# A minibinder against a DUF2703 domain

## The target and its site

Our target was a DUF2703 domain-containing protein from a Synergistaceae bacterium. The site lay mostly on helices, with some strand and loop at its edge, and offered a mixture of hydrophobic, polar and charged side chains.

Here is the target sequence: MKDIIIRHYLFDQIQCEPTHQTGSTLKKLCAQMAPKLAKLDIRLVFQEAVMETPNADNIRMMNRVTFSCPEEGLPERDLDEILGLQVTYEPCRTCSDKAGFPVSCRTVMVEDQGYQALPSGLIADAMLRFSFTVLSGGQTCDSHSCGGCCEGCHGSR

And here is the 64-residue starting binder: KKKKKKKEDKKFYKRLFREFLKMPKSPDTKELAEILYAEVLSQEFDPEDLKELKALMKKVMKKL

Predicted structure:
Amino acid sequence: MKDIIIRHYLFDQIQCEPTHQTGSTLKKLCAQMAPKLAKLDIRLVFQEAVMETPNADNIRMMNRVTFSCPEEGLPERDLDEILGLQVTYEPCRTCSDKAGFPVSCRTVMVEDQGYQALPSGLIADAMLRFSFTVLSGGQTCDSHSCGGCCEGCHGSR
Amino acid sequence: KKKKKKKEDKKFYKRLFREFLKMPKSPDTKELAEILYAEVLSQEFDPEDLKELKALMKKVMKKL
């Protein structure tokens, strides 16, 4: 059984709507997909990474969603990195009001639209892509391991 | 019912099925596509939206 650790970064002190919605969606998807992934020897482990004191260095970590698999030597990767998406930080009045100081909300860009509360399909995309990497033995495609992570290679794998 | 939010979600699930069309054929890719399809069925999509997603899924499973 290989653990996929899914982390959602948040502050206890700043419970704003986009962060709350992302967390709710994550928990729901984890519960729905866990039995199916367990048949593939994958256990989903959802963790809230609660940060206590917001500051200029860590405020941009708010609402990050990351995936890792220690058993496969796969270090923590952001959802946006997995999906090849750009991230911007937009002034966020509702989160700033809750925080009591100016806060920029992490915004994942898909084409011309920005999403602060991550849609379920976007999270599912990252989850399934990361699961595929785990099922491929944690290997990346390179010339030494043709057929290891590229199932379409004409190697003997 | 939250039809407007589900139409937004439909967009992302369509994008995901299209990514599977680009992936190499493999047993792992097929299993994950089946998991995705089961997830889509567990969502409360309108029949019109579900028909569209099923058509994409059929194309994916044919390739894989």
């Amino acid at each position: 059984m290989k653990d996929i650790i899914i982390r959602h970064y948040l502050f206890d002190q700043i419970q704003c709507e986009p962060t709350h919605q992302t967390g709710s969606t994550l928990k729901k998807l984890c519960a729905q997909m866990a039995p199916k992934l367990a048949k593939l020897d994958i256990r989903l482990v959802f963790q809230e990474a609660v940060m206590e004191t917001p500051n200029a260095d860590n405020i941009r970590m708010m609402n990050r969603v990351t995936f890792s698999c220690p058993e496969e030597g796969l270090p923590e990767r952001d959802l946006d990195e997995i999906l090849g998406l750009q991230v911007t930080y937009e002034p966020c009045r509702t989160c700033s009001d809750k925080a009591g100081f100016p806060v920029s909300c992490r915004t994942v860009m898909v084409e011309d639209q920005g999403y602060q509360a991550l849609p379920s399909g976007l999270i599912a995309d990252a989850m399934l892509r990361f699961s595929f990497t785990v099922l491929s033995g944690g290997q990346t495609c390179d010339s030494h391991s043709c057929g290891g992570c590229c199932e379409g290679c004409h190697g003997s794998r | 019912k939250k039809k407007k939010k589900k139409k937004e979600d439909k967009k992302f699930y369509k994008r995901l099925f299209r990514e599977f069309l680009k992936m190499p054929k493999s047993p792992d890719t097929k299993e994950l596509a089946e998991i995705l399809y089961a997830e889509v069925l567990s969502q409360e999509f309108d029949p019109e939206d579900l028909k569209e997603l099923k058509a994409l899924m059929k194309k994916v499973m044919k390739k894989l």

The binder met the site with two helices and the loop between them. Each mutant was made from the best design so far, which I will call the template, and compared with it. Every structure and every effect on binding that I describe was computed, not measured.

## The loop and its flanking helices

Introduced together into the binder, P24A and L32N gave a predicted affinity that was severely compromised. In the template, loop residue P24 had rested on target E151, while L32, on helix 2, had lain against target F132 and L135. The mutant could not be placed reliably on the target. A polar amide is a poor partner for those hydrophobic side chains, and losing proline may have loosened the loop, but we could not separate the effects.

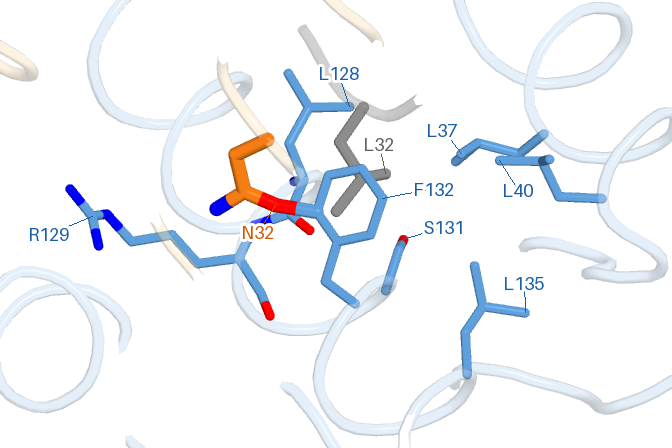
Binder mutation L32N near target L128, F132 and L135, with the old side chain in gray, the new one in orange and target residues in blue. In every panel, a dashed line is a polar contact in that particular model; some don't hold up in repeat predictions, and the text doesn't count them.

Applied to the template, Y13M with E31K disfavored binding in the prediction. Binder Y13, on helix 1, had hydrogen-bonded to target S120 and leaned on G121, and binder E31, on helix 2, had touched target L40. No trustworthy complex emerged. Methionine has neither the ring nor the hydroxyl of tyrosine, which could account for the loss, although the charge reversal at position 31 may have contributed.

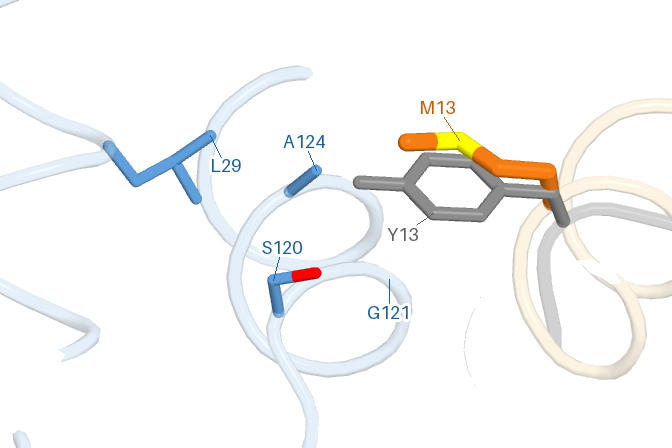
Binder mutation Y13M beside target S120, G121 and A124.

With D9T included, the binder was expected to underperform the template. The aspartate, on helix 1, had formed a hydrogen bond with target S120, and with threonine the binding mode became uncertain. Threonine can hydrogen-bond too, but it is uncharged and branches close to the backbone, so I would infer that this spot preferred a carboxylate with more reach.

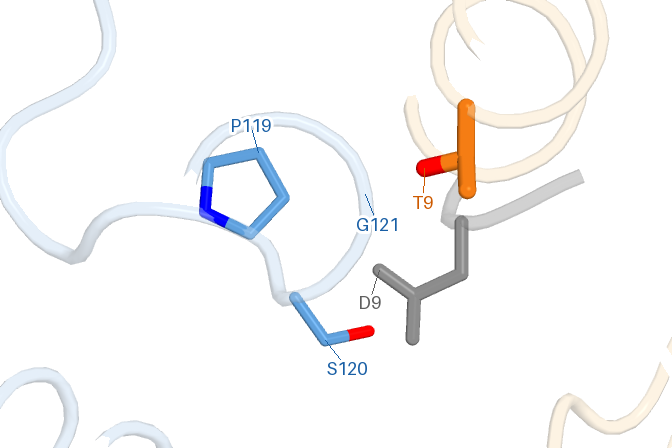
Binder mutation D9T next to target P119, S120 and G121.

Given D9L and I35Y, the binder was predicted to bind the target far worse. Leucine could not replace the hydrogen bond from binder D9 to target S120. Meanwhile, on helix 2, a bulky tyrosine replaced an isoleucine that had fitted against target K36 and L37. Either a lost polar contact or crowding could have been responsible, and the model offered no dependable arrangement to inspect.

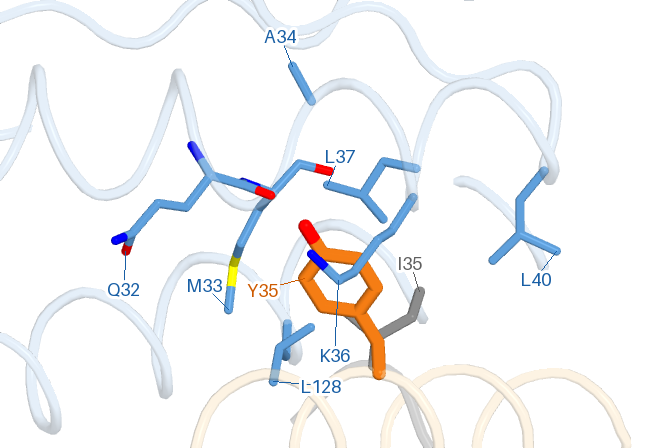
Binder mutation I35Y, laid onto the earlier design's pose, near target M33, K36, L37 and L40.

Predicted binding after L32R and E39D was worse than that of the template, and the docking was again unresolved. Both mutations fell on helix 2. Arginine brought a charge to where binder L32 had met target F132 and L135, and aspartate shortened a side chain that had stretched across target L29, Q32 and M33. A charge on a hydrophobic patch was a plausible culprit, though this pair alone could not establish that.

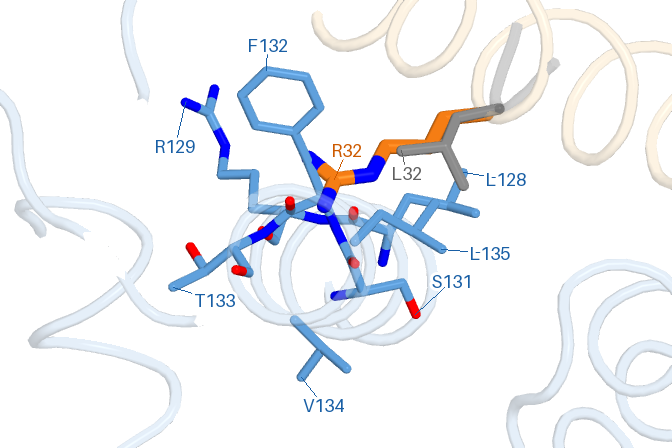
Binder mutation L32R, laid onto the earlier design's pose, among target L128, S131, F132 and L135.

## Helix 1 and the contacts around target F132

What E19G did to modelled binding was strengthen it greatly, and this mutant became the template. The glutamate, on helix 1, had only grazed target R129, and the glycine made no lasting contact at all. Elsewhere, binder L16 gained a contact with target A124. Perhaps removing the side chain let the helix settle closer, but the contacts did not really explain so large a gain.

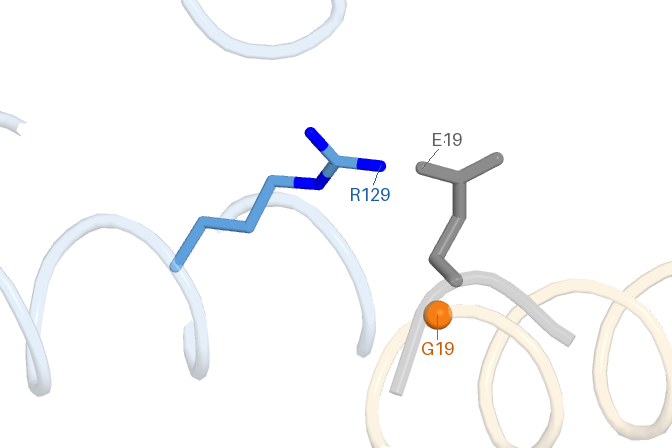
Binder mutation E19G opposite target R129.

Introduced into this new template, L32F sharply compromised the predicted affinity. Binder L32 had been nestled among target L40, F132 and L135, and with phenylalanine there was no convincing complex. Here the position was changed alone, and it stayed hydrophobic. Taken with the asparagine and arginine mutants, this suggested a spot that needed both the nonpolar character and the shape of leucine.

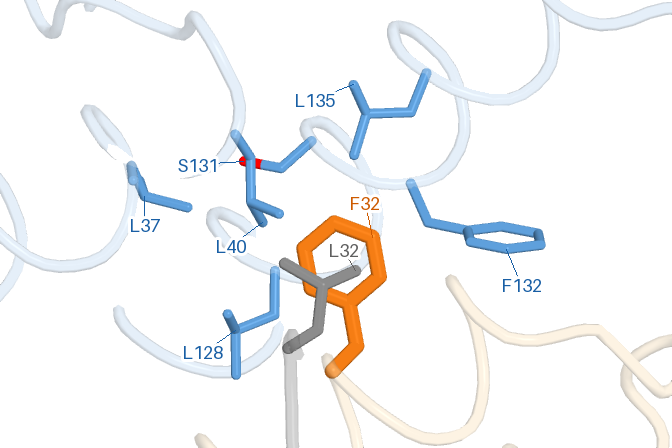
Binder mutation L32F surrounded by target L40, L128, F132 and L135.

Applied to the template, F12L favored binding in the model, and we carried it forward. On helix 1, the leucine touched the same target residues as the phenylalanine had: V110, Y115, P119, G121 and L122. What changed was nearby, where binder D9 gained hydrogen bonds, relative to the template, with target S120 and the backbone of G121. My reading is that the smaller side chain still filled this largely hydrophobic pocket while letting its polar neighbor approach more favorably.

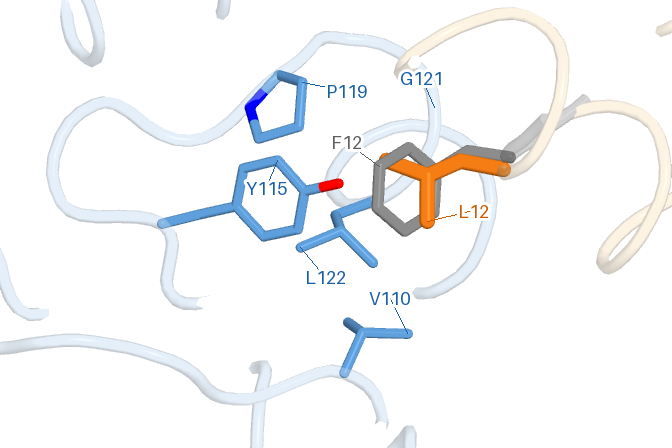
Binder mutation F12L against target V110, Y115, P119, G121 and L122.

With M23P in place, the binder was expected to fall far short of the template. This loop methionine had lain on target F132, and the proline mutant had no well-defined position on the target. A long, flexible side chain can mold itself to an aromatic ring. Proline probably lacked that reach, and it may also have forced the loop into another shape.

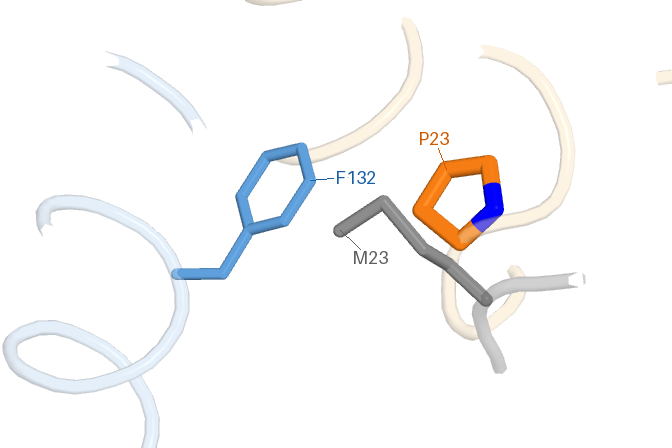
Binder mutation M23P next to target F132.

## The surfaces at target L135 and S120

Given D28S, the binder was predicted to bind about as well as before, so the template stayed. The aspartate, on helix 2, had touched target L135, and the serine touched both L135 and F132, while binder E39 lost its contact with target Q32. Those shifts may have offset each other or simply mattered little. The charge at position 28 appeared dispensable.

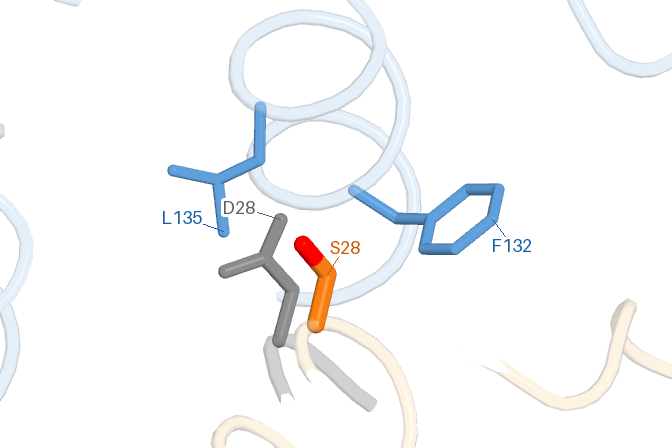
Binder mutation D28S beside target F132 and L135.

Computed binding after Y13L was much worse than that of the template. Binder Y13 had been hydrogen-bonding to target S120 and covering S120, G121 and A124, and the leucine mutant could not be docked with confidence. Small target residues like these leave a shallow surface that suits a flat ring. Like methionine earlier, leucine lacked both ring and hydroxyl, so we could not tell which mattered more.

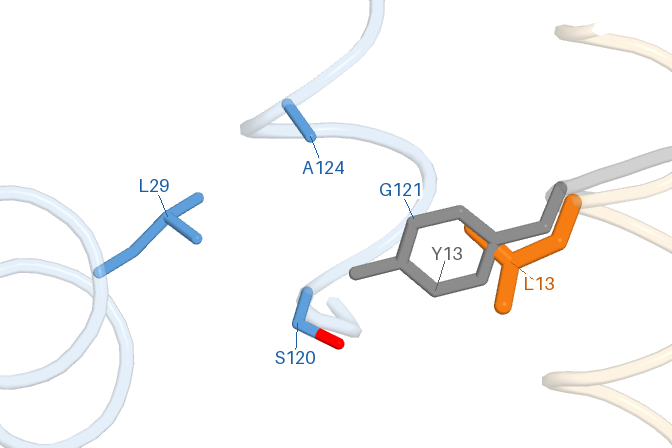
Binder mutation Y13L facing target S120, G121 and A124.

What D9E and L16G together did to predicted binding was strengthen it, and the pair entered the template. Binder E9 kept the aspartate's hydrogen bonds to target S120 and the G121 backbone, added one to the S120 backbone, and lay against P119 and S120. Further along helix 1, L16 had rested on target A124 and D125, whereas glycine merely brushed D125. Binder I35 also gained target L128, and binder Y13 lost target A124.

A longer carboxylate reaching backbone amides would fit the poorer predictions for threonine and leucine at position 9. But removing bulk at position 16 could also have reseated the helix, so neither mutation could claim the credit alone.

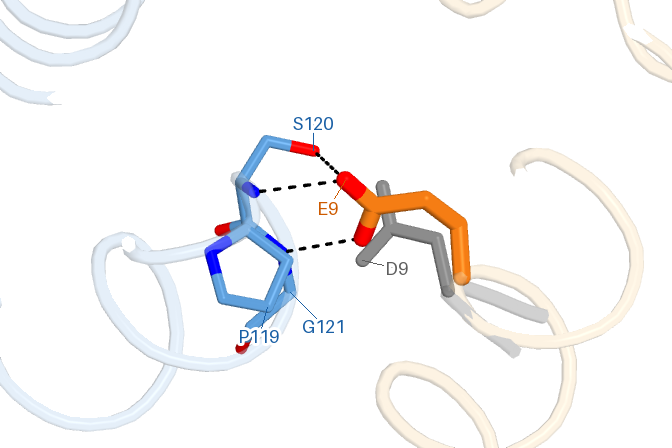
Binder mutation D9E alongside target P119, S120 and G121.

## Helix 2 and the start of helix 1

Introduced into the binder, D28Y and E39D left the predicted affinity essentially conserved, and we did not keep them. Binder Y28 touched target L135, as the aspartate had. Binder D39 held on to target M33 but exchanged L29 for Q32. Elsewhere, binder S26 picked up target F132, and binder E9 lost a hydrogen bond to target S120. That E39D was tolerated here pointed toward L32R as the trouble in the earlier pair, although the template had since changed.

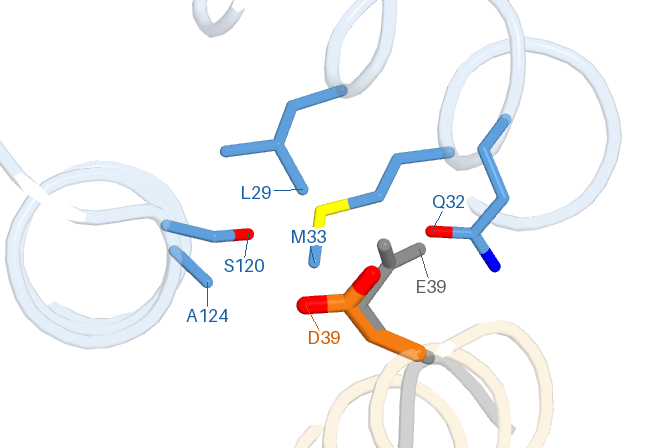
Binder mutation E39D near target L29, Q32 and M33.

Applied alone to the template, D28Y was binding-neutral in the calculation and was also left behind. The tyrosine again took over the contact with target L135, and binder S26 again met target F132. So the ring brought no evident benefit, and it was unlikely to have been masking a large penalty from E39D.

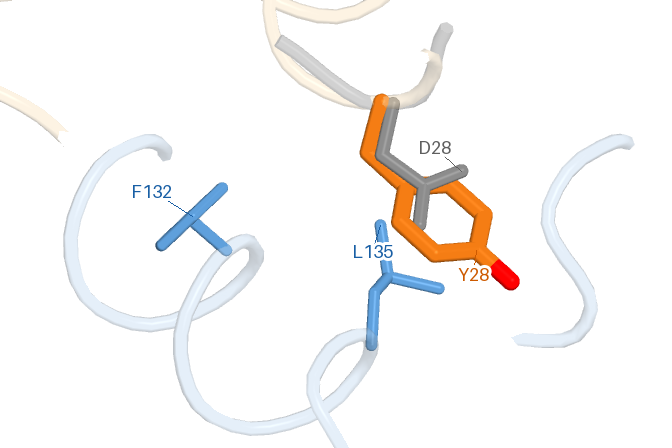
Binder mutation D28Y close to target F132 and L135.

With E8Q and E31I included, the binder was expected to track the template closely, and the template was retained. On helix 1, binder E8 had hydrogen-bonded to target Y115, while glutamine bonded to target Q113 instead and rested against Y115. On helix 2, isoleucine touched target L40 just as glutamate had. Apparently one polar contact could stand in for another, and a more hydrophobic partner for L40 gave no net gain in this pairing.

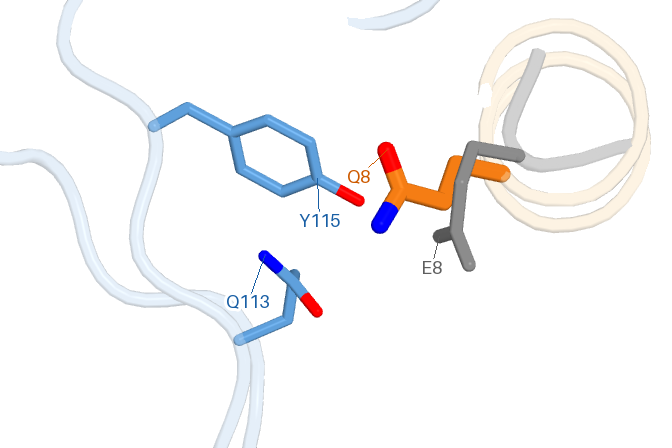
Binder mutation E8Q beside target Q113 and Y115.

Given D28V, the binder was predicted to bind little differently, so this mutation was not adopted. Valine reached target F132 as well as L135, but binder L32 lost its own contact with L135, perhaps a simple trade between neighbors. With aspartate, serine, tyrosine and valine all faring alike, position 28 looked like a permissive edge of the interface.

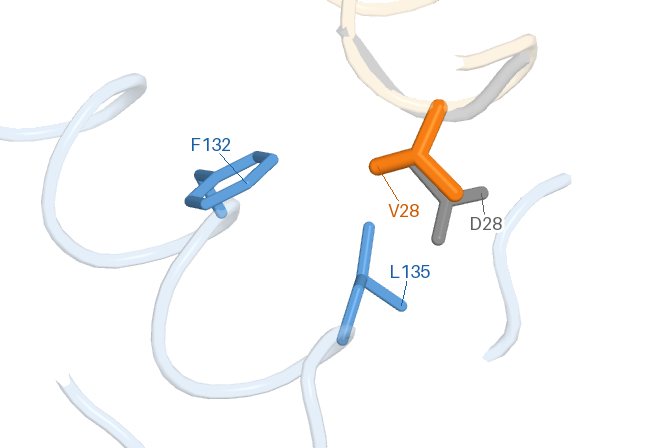
Binder mutation D28V against target F132 and L135.

## The interface as a whole

The best design carried D9E, F12L, L16G and E19G, all on helix 1. Its predicted binding was far better than that of the starting binder, and its interface was modelled with confidence.

Here is its sequence: KKKKKKKEEKKLYKRGFRGFLKMPKSPDTKELAEILYAEVLSQEFDPEDLKELKALMKKVMKKL

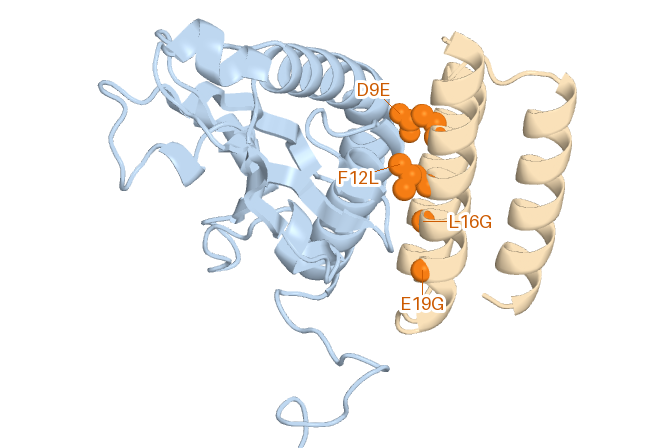
The whole final complex, with the target in pale blue, the binder in pale orange and the side chains that differ from the start as orange spheres.

So what did this target want? On binder helix 1, the predictions favored a carboxylate at position 9 for target S120 and G121, leucine over phenylalanine at 12 for the pocket by target V110 and L122, and tyrosine at 13. They also favored glycine at 19 and, when paired with E9, at 16. In that setting binder R15 formed a salt bridge with target D125, though it sat near the like charge of R129, and binder F20 met target L128; neither binder position was varied.

In the loop and helix 2, the predictions favored keeping binder M23 on target F132 and binder L32 against target F132 and L135. Binder I35 lay on target K36, L37 and L128, but was only changed as part of a pair. Position 28 was forgiving, and positions 8, 31 and 39 tolerated some substitutions in combination. The models argued against proline at 23, an aliphatic residue at 13, threonine or probably leucine at 9, and an aromatic or probably a polar side chain at 32.